Student: How does a small protein grip a surface where nonpolar side chains lie among charged groups and open loop backbone? That is the problem at this site on an HTH arsR-type domain-containing protein from Rubrobacter.

The target sequence: MDRRGKFRILDTGGCATRCLLPEAAKAARERLGEGEVRRVPFTCEVSGEYVAAVLIGEAVAERILGAAPGLLRDPTEARTLASLAEATLCACDVATLLEYPQPEIEDVLRALAARGLTEERPIAGMPYFGLSRRGRGFVESGLAETPTPREGP

The starting 88-residue minibinder: SIEEMKEILKKVEKLMHEPNIVNTIEGLYEVLEMAKDNPEVREITEKAIKELEEIKNSGNEDKKKVLFVKERFRKRIIRVYLRMEAEQ

This is the structural model for those sequences.
């Protein structure tokens, strides 16, 4: 799995109705400290329903990566896995949350599913993803730990 | 119930493959019958019916608008289901 450089999301692969607005996701990413876990509440623009995606800072991502030796390859996989901590999400919302092209996030989500960490669920023909039991264990372990010392560059 | 929502989701998926707007509207009325005990699904479905009827009656059937209404309808129903599932 290649991690790609950051991109602005200009094309979400044809998802006409996303719940998470790019500006809300950007604001949450910009305010996120390295040891923080942030619930990104979003109101679905079409249903009004509250859904919380989860963002994690770099230090949290590194703790989760270390808790899954040999299963996670980089912090992007840890962030992708953690994004599902509180809700089953479509790939388009995960892509918006992390500012990645949707096809790249779909590849990550499916790679994590092949390793038993996520579960792909087609729901009315849309690809949704949730944590497996094992994936939830790794994420919750990393989220429940006491703060580690701040990590510099 | 969760079981009723699963049946509704099967119908919704089939409707996404229906190219004819009149048949799609008819299918949405079937969803209303399936959702007698779910006011939220009924409201979502009624809004979709109204929007598709407006498109049909406009005389300018914009396929992109029809797809947008159908995709929005599907996503809203999926969110209801996922919320119910999380509540057990």
């Amino acid at each position: 799995m290649d991690r790609r450089g950051k991109f602005r999301i200009l094309d979400t692969g044809g998802c006409a109705t996303r719940c998470l607005l790019p500006e809300a996701a950007k604001a949450a990413r910009e305010r996120l400290g390295e040891g923080e876990v942030r619930r990104v509440p979003f109101t679905c623009e079409v249903s009004g329903e509250y859904v919380a995606a989860v963002l994690i800072g770099e230090a949290v991502a590194e703790r989760i990566l270390g808790a899954a030796p040999g299963l996670l390859r980089d912090p992007t996989e840890a962030r992708t896995l953690a994004s599902l901590a509180e809700a089953t999400l479509c790939a388009c919302d995960v892509a918006t949350l992390l500012e990645y092209p949707q096809p790249e996030i779909e590849d990550v989500l499916r790679a994590l599913a092949a390793r038993g960490l996520t579960e792909e669920r087609p729901i009315a023909g849309m690809p949704y993803f949730g944590l497996s039991r094992r994936g939830r264990g790794f994420v919750e372990s990393g989220l429940a730990e006491t703060p580690t010392p701040r990590e510099g560059p | 119930s969760i079981e009723e929502m699963k049946e509704i989701l099967k119908k919704v998926e089939k409707l996404m493959h229906e190219p004819n707007i009149v048949n799609t509207i008819e299918g949405l009325y079937e969803v209303l019958e399936m959702a007698k005990d779910n006011p939220e699904v009924r409201e979502i479905t009624e809004k979709a019916i109204k929007e598709l009827e407006e498109i049909k009656n406009s005389g300018n059937e914009d396929k992109k608008k029809v797809l947008f209404v159908k995709e929005r309808f599907r996503k809203r129903i999926i969110r209801v289901y996922l919320r119910m599932e999380a509540e057990q």

Tutor: Every binding verdict here is computed from predicted structures, and nothing is measured. The binder mainly uses helix 4, with helix 1 alongside target I123, A124 and G125. Each round makes substitutions in the current lead, beginning with the starting design.

Student: Rate R79Y with L82T: helps, hurts, or neutral?

Tutor: It hurts predicted binding badly. In helix 4, R79 touches target V51 and hydrogen-bonds to the backbone of target T88, while L82 rests against target I123 and Y128. The variant has no reliable placement. Tyrosine may miss the hydrogen bond, and threonine offers less nonpolar surface, so either could be responsible.

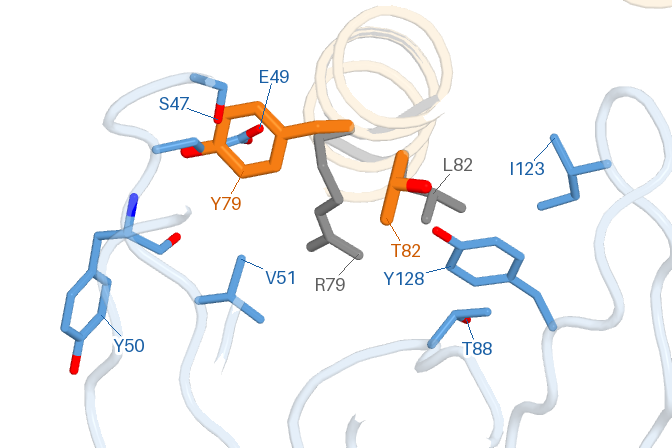
R79Y and L82T overlaid on the earlier pose near target V51, T88, I123 and Y128, with old side chains gray, new ones orange and target residues blue. Each close-up shows one of several predicted models, with close polar atoms joined by dashes; the text counts only contacts that most of the models share.

Student: Does the E40K, R76M variant gain or lose affinity?

Tutor: It gains predicted affinity and becomes the current lead. In helix 3, E40 has no steady partner, whereas K40 grazes target S47 and E49, plausibly replacing repulsion from that glutamate with attraction. In helix 4, M76 keeps the contact with target V46 and adds C44. The two contributions can't be separated.

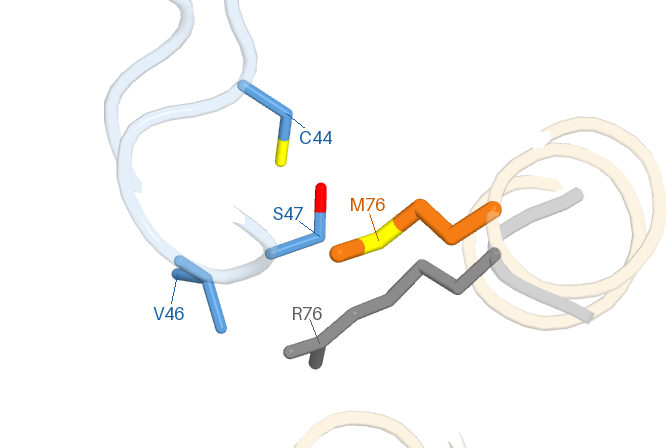
R76M beside target C44, V46 and S47.

Student: What's the binding verdict on E13K, K64E and M76R?

Tutor: Indifferent: no real predicted change, so the lead stays. Position 13 in helix 1 meets target A124 and G125 with either charge, and position 64 has no lasting contact. R76 keeps target C44 and V46 and adds E45, which also forms a salt bridge with binder R72. These additions bring no net benefit.

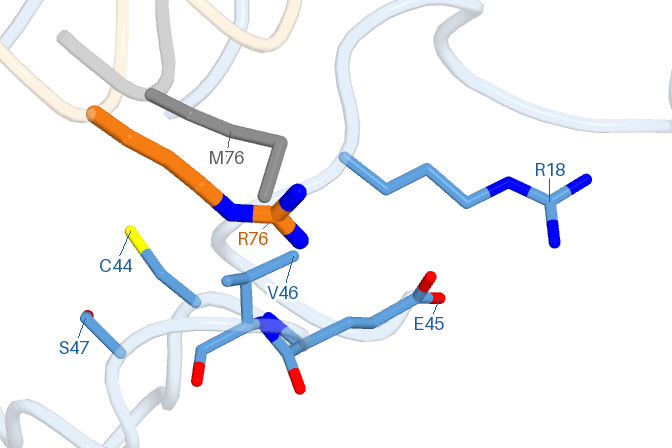
M76R beside target C44, E45 and V46.

Student: Claim: the E43Q, L82G variant and the current lead bind about equally. True or false?

Tutor: False; it is predicted to bind far worse, with no dependable arrangement on the target. In the lead, E43 of helix 3 touches target V46, and L82 nestles among target T88, I123 and Y128. Glycine removes that side chain and tends to loosen helices, making it the likelier cause.

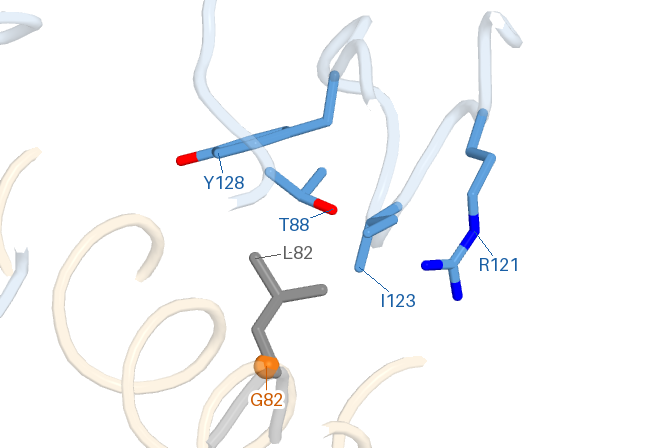
L82G overlaid on the earlier pose near target T88, I123 and Y128.

Student: Is I78V with L82R worth pursuing?

Tutor: No, modelled binding is far weaker and the new contacts are uncertain. Binder I78 covers target I123, A124, M126 and Y128, a patch it shares with L82 one turn along. Valine could leave a gap, while arginine brings charge to a largely nonpolar surface.

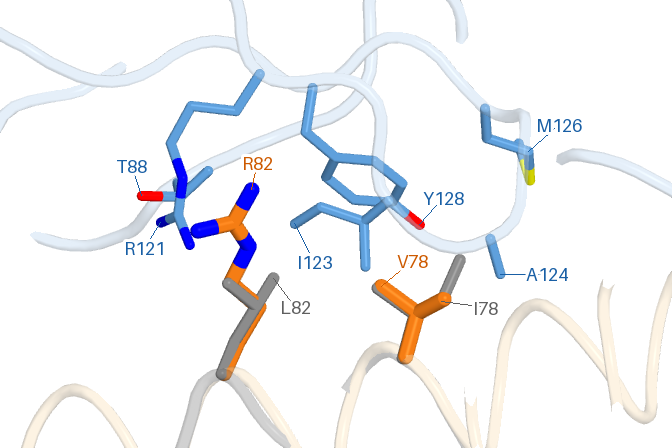
I78V and L82R overlaid on the earlier pose near target I123, M126 and Y128.

Student: Do L9Y and K40R render the binder less effective?

Tutor: Yes, much less in the prediction, and no convincing complex emerges. L9 of helix 1 leans on target I123 and A124, where tyrosine may be too bulky. Arginine preserves the positive charge near target E49 and seems the milder change.

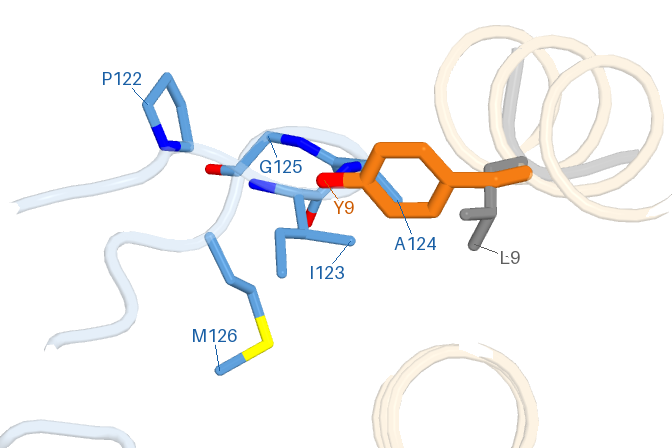
L9Y overlaid on the earlier pose near target I123 and A124.

Student: How do you rate R74I with K75M?

Tutor: It hurts predicted binding. In helix 4, I74 still touches target A124 but loses arginine's hydrogen bond to its backbone and the contact with target M126. M75 trades target C19 and a salt bridge with D93 for target T17, C90, C92 and M126. Binder L9, E13 and Y81 lose contacts too. The new packing apparently can't repay these losses.

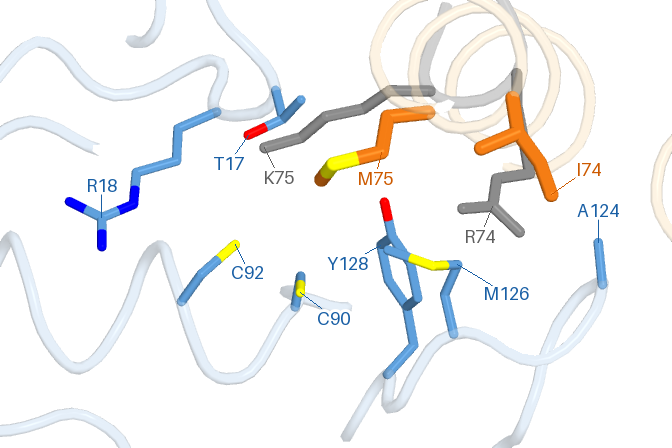
R74I and K75M beside target T17, C90, C92, A124 and M126.

Student: Tell me whether E13K, E43K and M76R together gain or lose affinity.

Tutor: They gain computed affinity, and all three join K40 in the current lead. Positions 13 and 76 keep their partners, while position 43 now only brushes target V46. Binder K40 and V80 settle against target E49. The earlier neutral round had K64E instead of E43K, so a more positive binder may suit target E45 and E49, though no substitution is isolated.

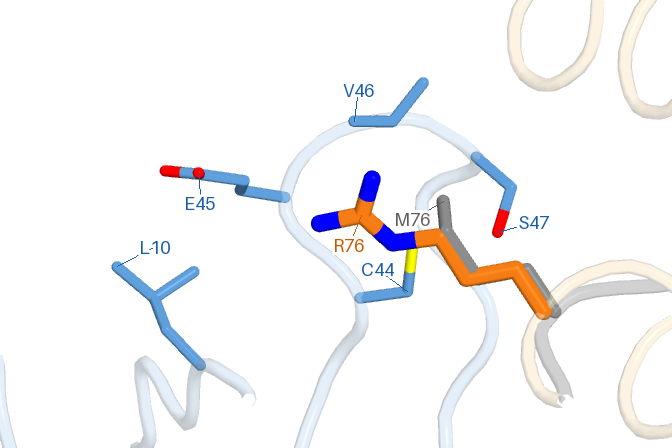
M76R near target C44, E45, V46 and S47.

Student: What's the verdict on L9R, E71D and R74E?

Tutor: Unfavorable: much weaker expected binding, without a trustworthy placement. L9R puts charge against target I123 and A124, and glutamate at 74 cannot donate a hydrogen bond to the target's A124 backbone. Binder E71 only skims target T17, so shortening it may matter less.

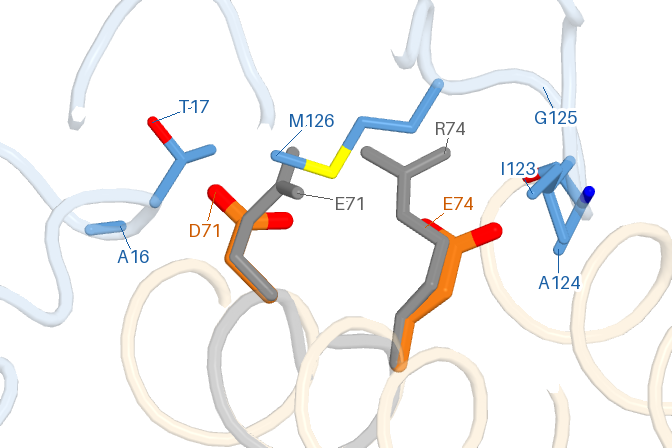
E71D and R74E overlaid on the earlier pose near target T17 and A124.

Student: True or false: K75N with I78M leaves binding about the same.

Tutor: False; predicted binding falls sharply, leaving the new contacts unclear. Binder K75 hydrogen-bonds to the backbone of target T17 and pairs with target D93, and short, neutral asparagine is unlikely to replace both interactions. Flexible methionine may also fit the nonpolar patch less snugly than I78.

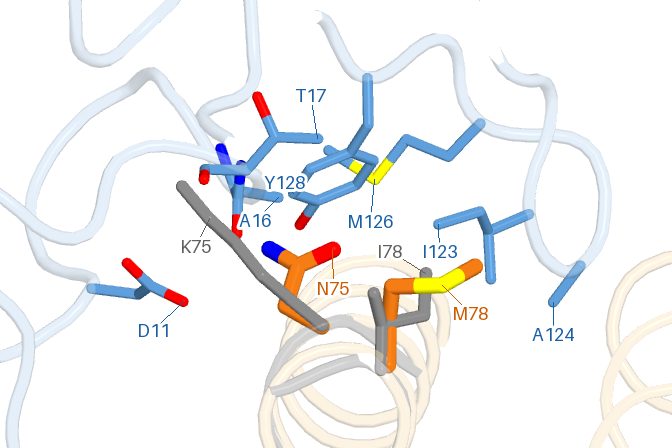
K75N and I78M overlaid on the earlier pose near target T17, I123, M126 and Y128.

Student: Is the I78W, E85Y variant worth pursuing for binding?

Tutor: No, it is expected to bind far worse and finds no clear seat. Tryptophan may crowd the patch around target I123 and Y128, while tyrosine gives up the salt bridge from E85, late in helix 4, to target R121.

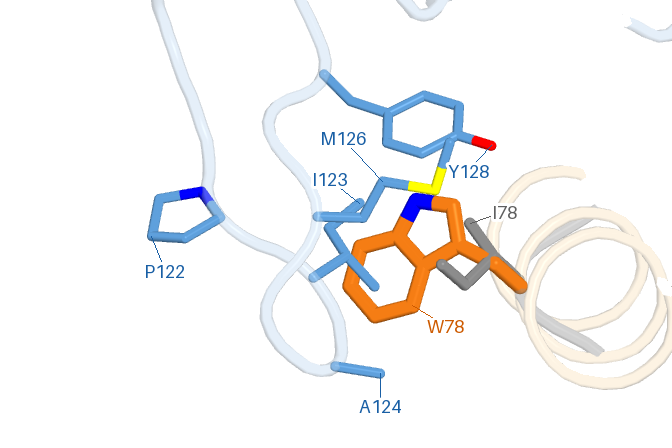
I78W overlaid on the earlier pose near target I123, A124, M126 and Y128.

Student: Do R72M and E85D make the binder less effective?

Tutor: Yes, far less as modelled, and its position is unresolved. Aspartate keeps the charge but may fall short of target R121. Binder R72 has no steady contact in this lead, although its charge could matter at a distance.

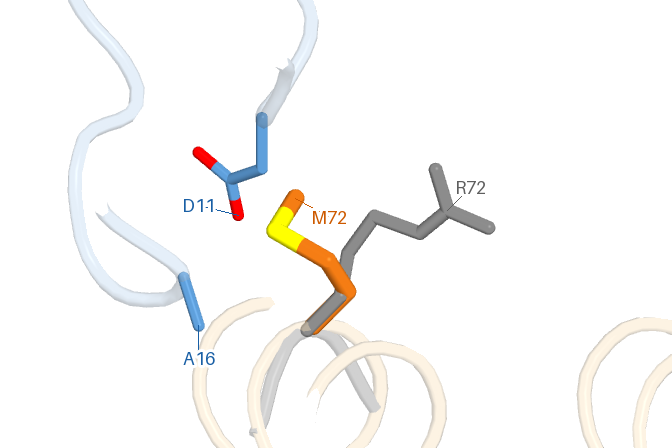
R72M overlaid on the earlier pose near target D11 and A16.

Student: Rate G27P with K70L: helps, hurts, or neutral?

Tutor: It hurts predicted binding severely, with no credible complex. Neither G27 in helix 2 nor K70 in helix 4 steadily touches the target, so contacts don't explain this. Proline inside a helix may disturb the fold.

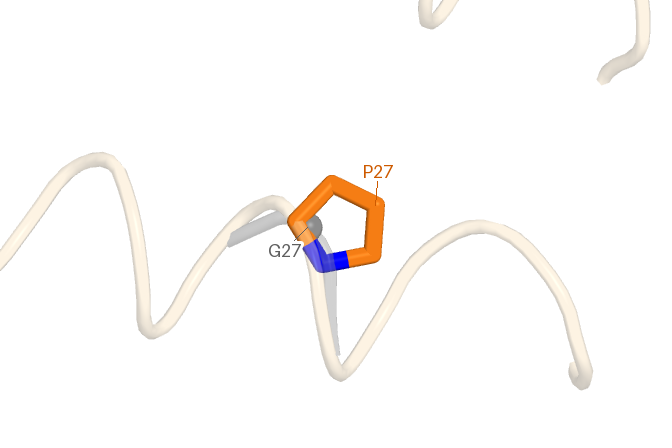
G27P overlaid on the earlier pose, with no target residue close enough to draw.

Student: Does K75F with E85M gain or lose affinity?

Tutor: It loses a great deal of predicted affinity and can't be placed reliably. Both new side chains are uncharged, so forfeiting the salt bridges to target D93 and R121 is a plausible reason.

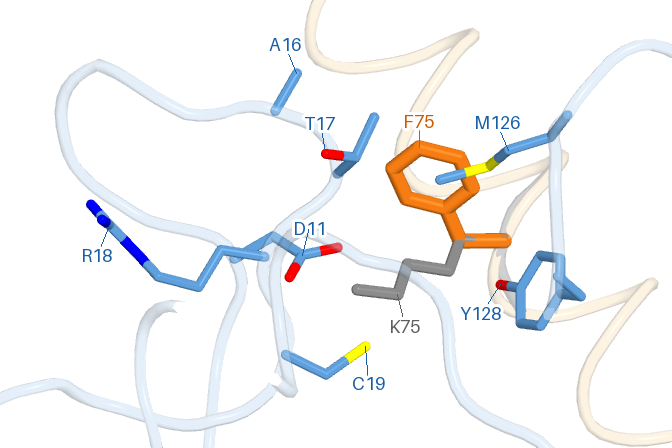
K75F overlaid on the earlier pose near target T17, C19 and M126.

Student: And the binding verdict on K13Y with R74Q?

Tutor: Unfavorable: far weaker computed binding, with uncertain geometry. Binder K13 lies against target A124 and G125, where a ring may fit poorly. Glutamine can donate a hydrogen bond, but lacks arginine's charge and may not reach the target's A124 backbone.

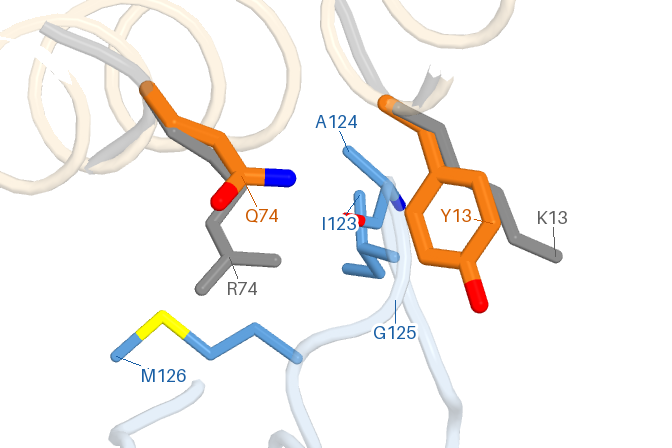
K13Y and R74Q overlaid on the earlier pose near target A124 and G125.

Student: Claim: the L9A, K40H variant matches the current lead. True or false?

Tutor: False; it is predicted to bind worse. A9 keeps target A124 but loses I123. H40 hydrogen-bonds to the backbone of target S47 but drops lysine's salt bridge with target E49, which binder V80 also leaves. New contacts from binder V12 to target A124 and binder I44 to target V46 apparently don't compensate.

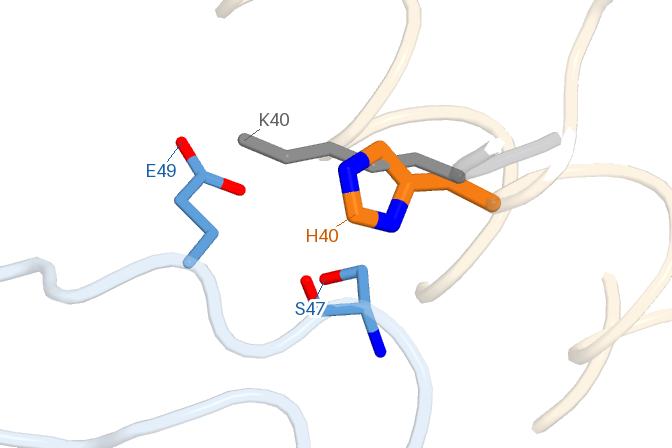
K40H beside target S47 and E49.

Student: Which design is best overall?

Tutor: The one carrying E13K, E40K and E43K, with arginine restored at 76. It is predicted to bind far better than the start, through a confidently modelled interface.

Its sequence: SIEEMKEILKKVKKLMHEPNIVNTIEGLYEVLEMAKDNPKVRKITEKAIKELEEIKNSGNEDKKKVLFVKERFRKRIIRVYLRMEAEQ

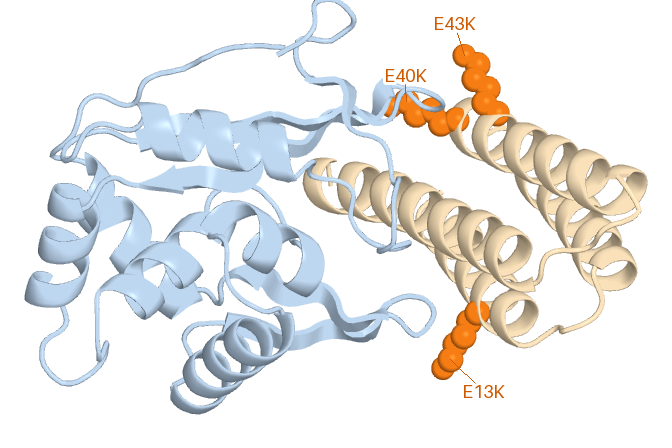
The whole final complex, with the target pale blue, the binder pale orange and side chains that differ from the start as orange spheres.

Student: So what does this target want from a binder?

Tutor: The predictions favor medium-sized, branched nonpolar side chains, binder L9, I78 and L82, on the patch around target I123. They favor long hydrogen-bond donors, binder R74, K75 and R79, reaching the target backbone at A124, T17 and T88 respectively. They also favor matched charges: binder K75 with target D93, binder E85 with target R121, and binder K40 and R83 with target E49, with lysine preferred over glutamate on that face of helix 3.

Because the substitutions come in groups, each position's role is an inference. Still, the predictions argue against shrinking, enlarging or charging the nonpolar cluster, shortening or neutralizing the polar anchors, and putting glycine or proline into the helices.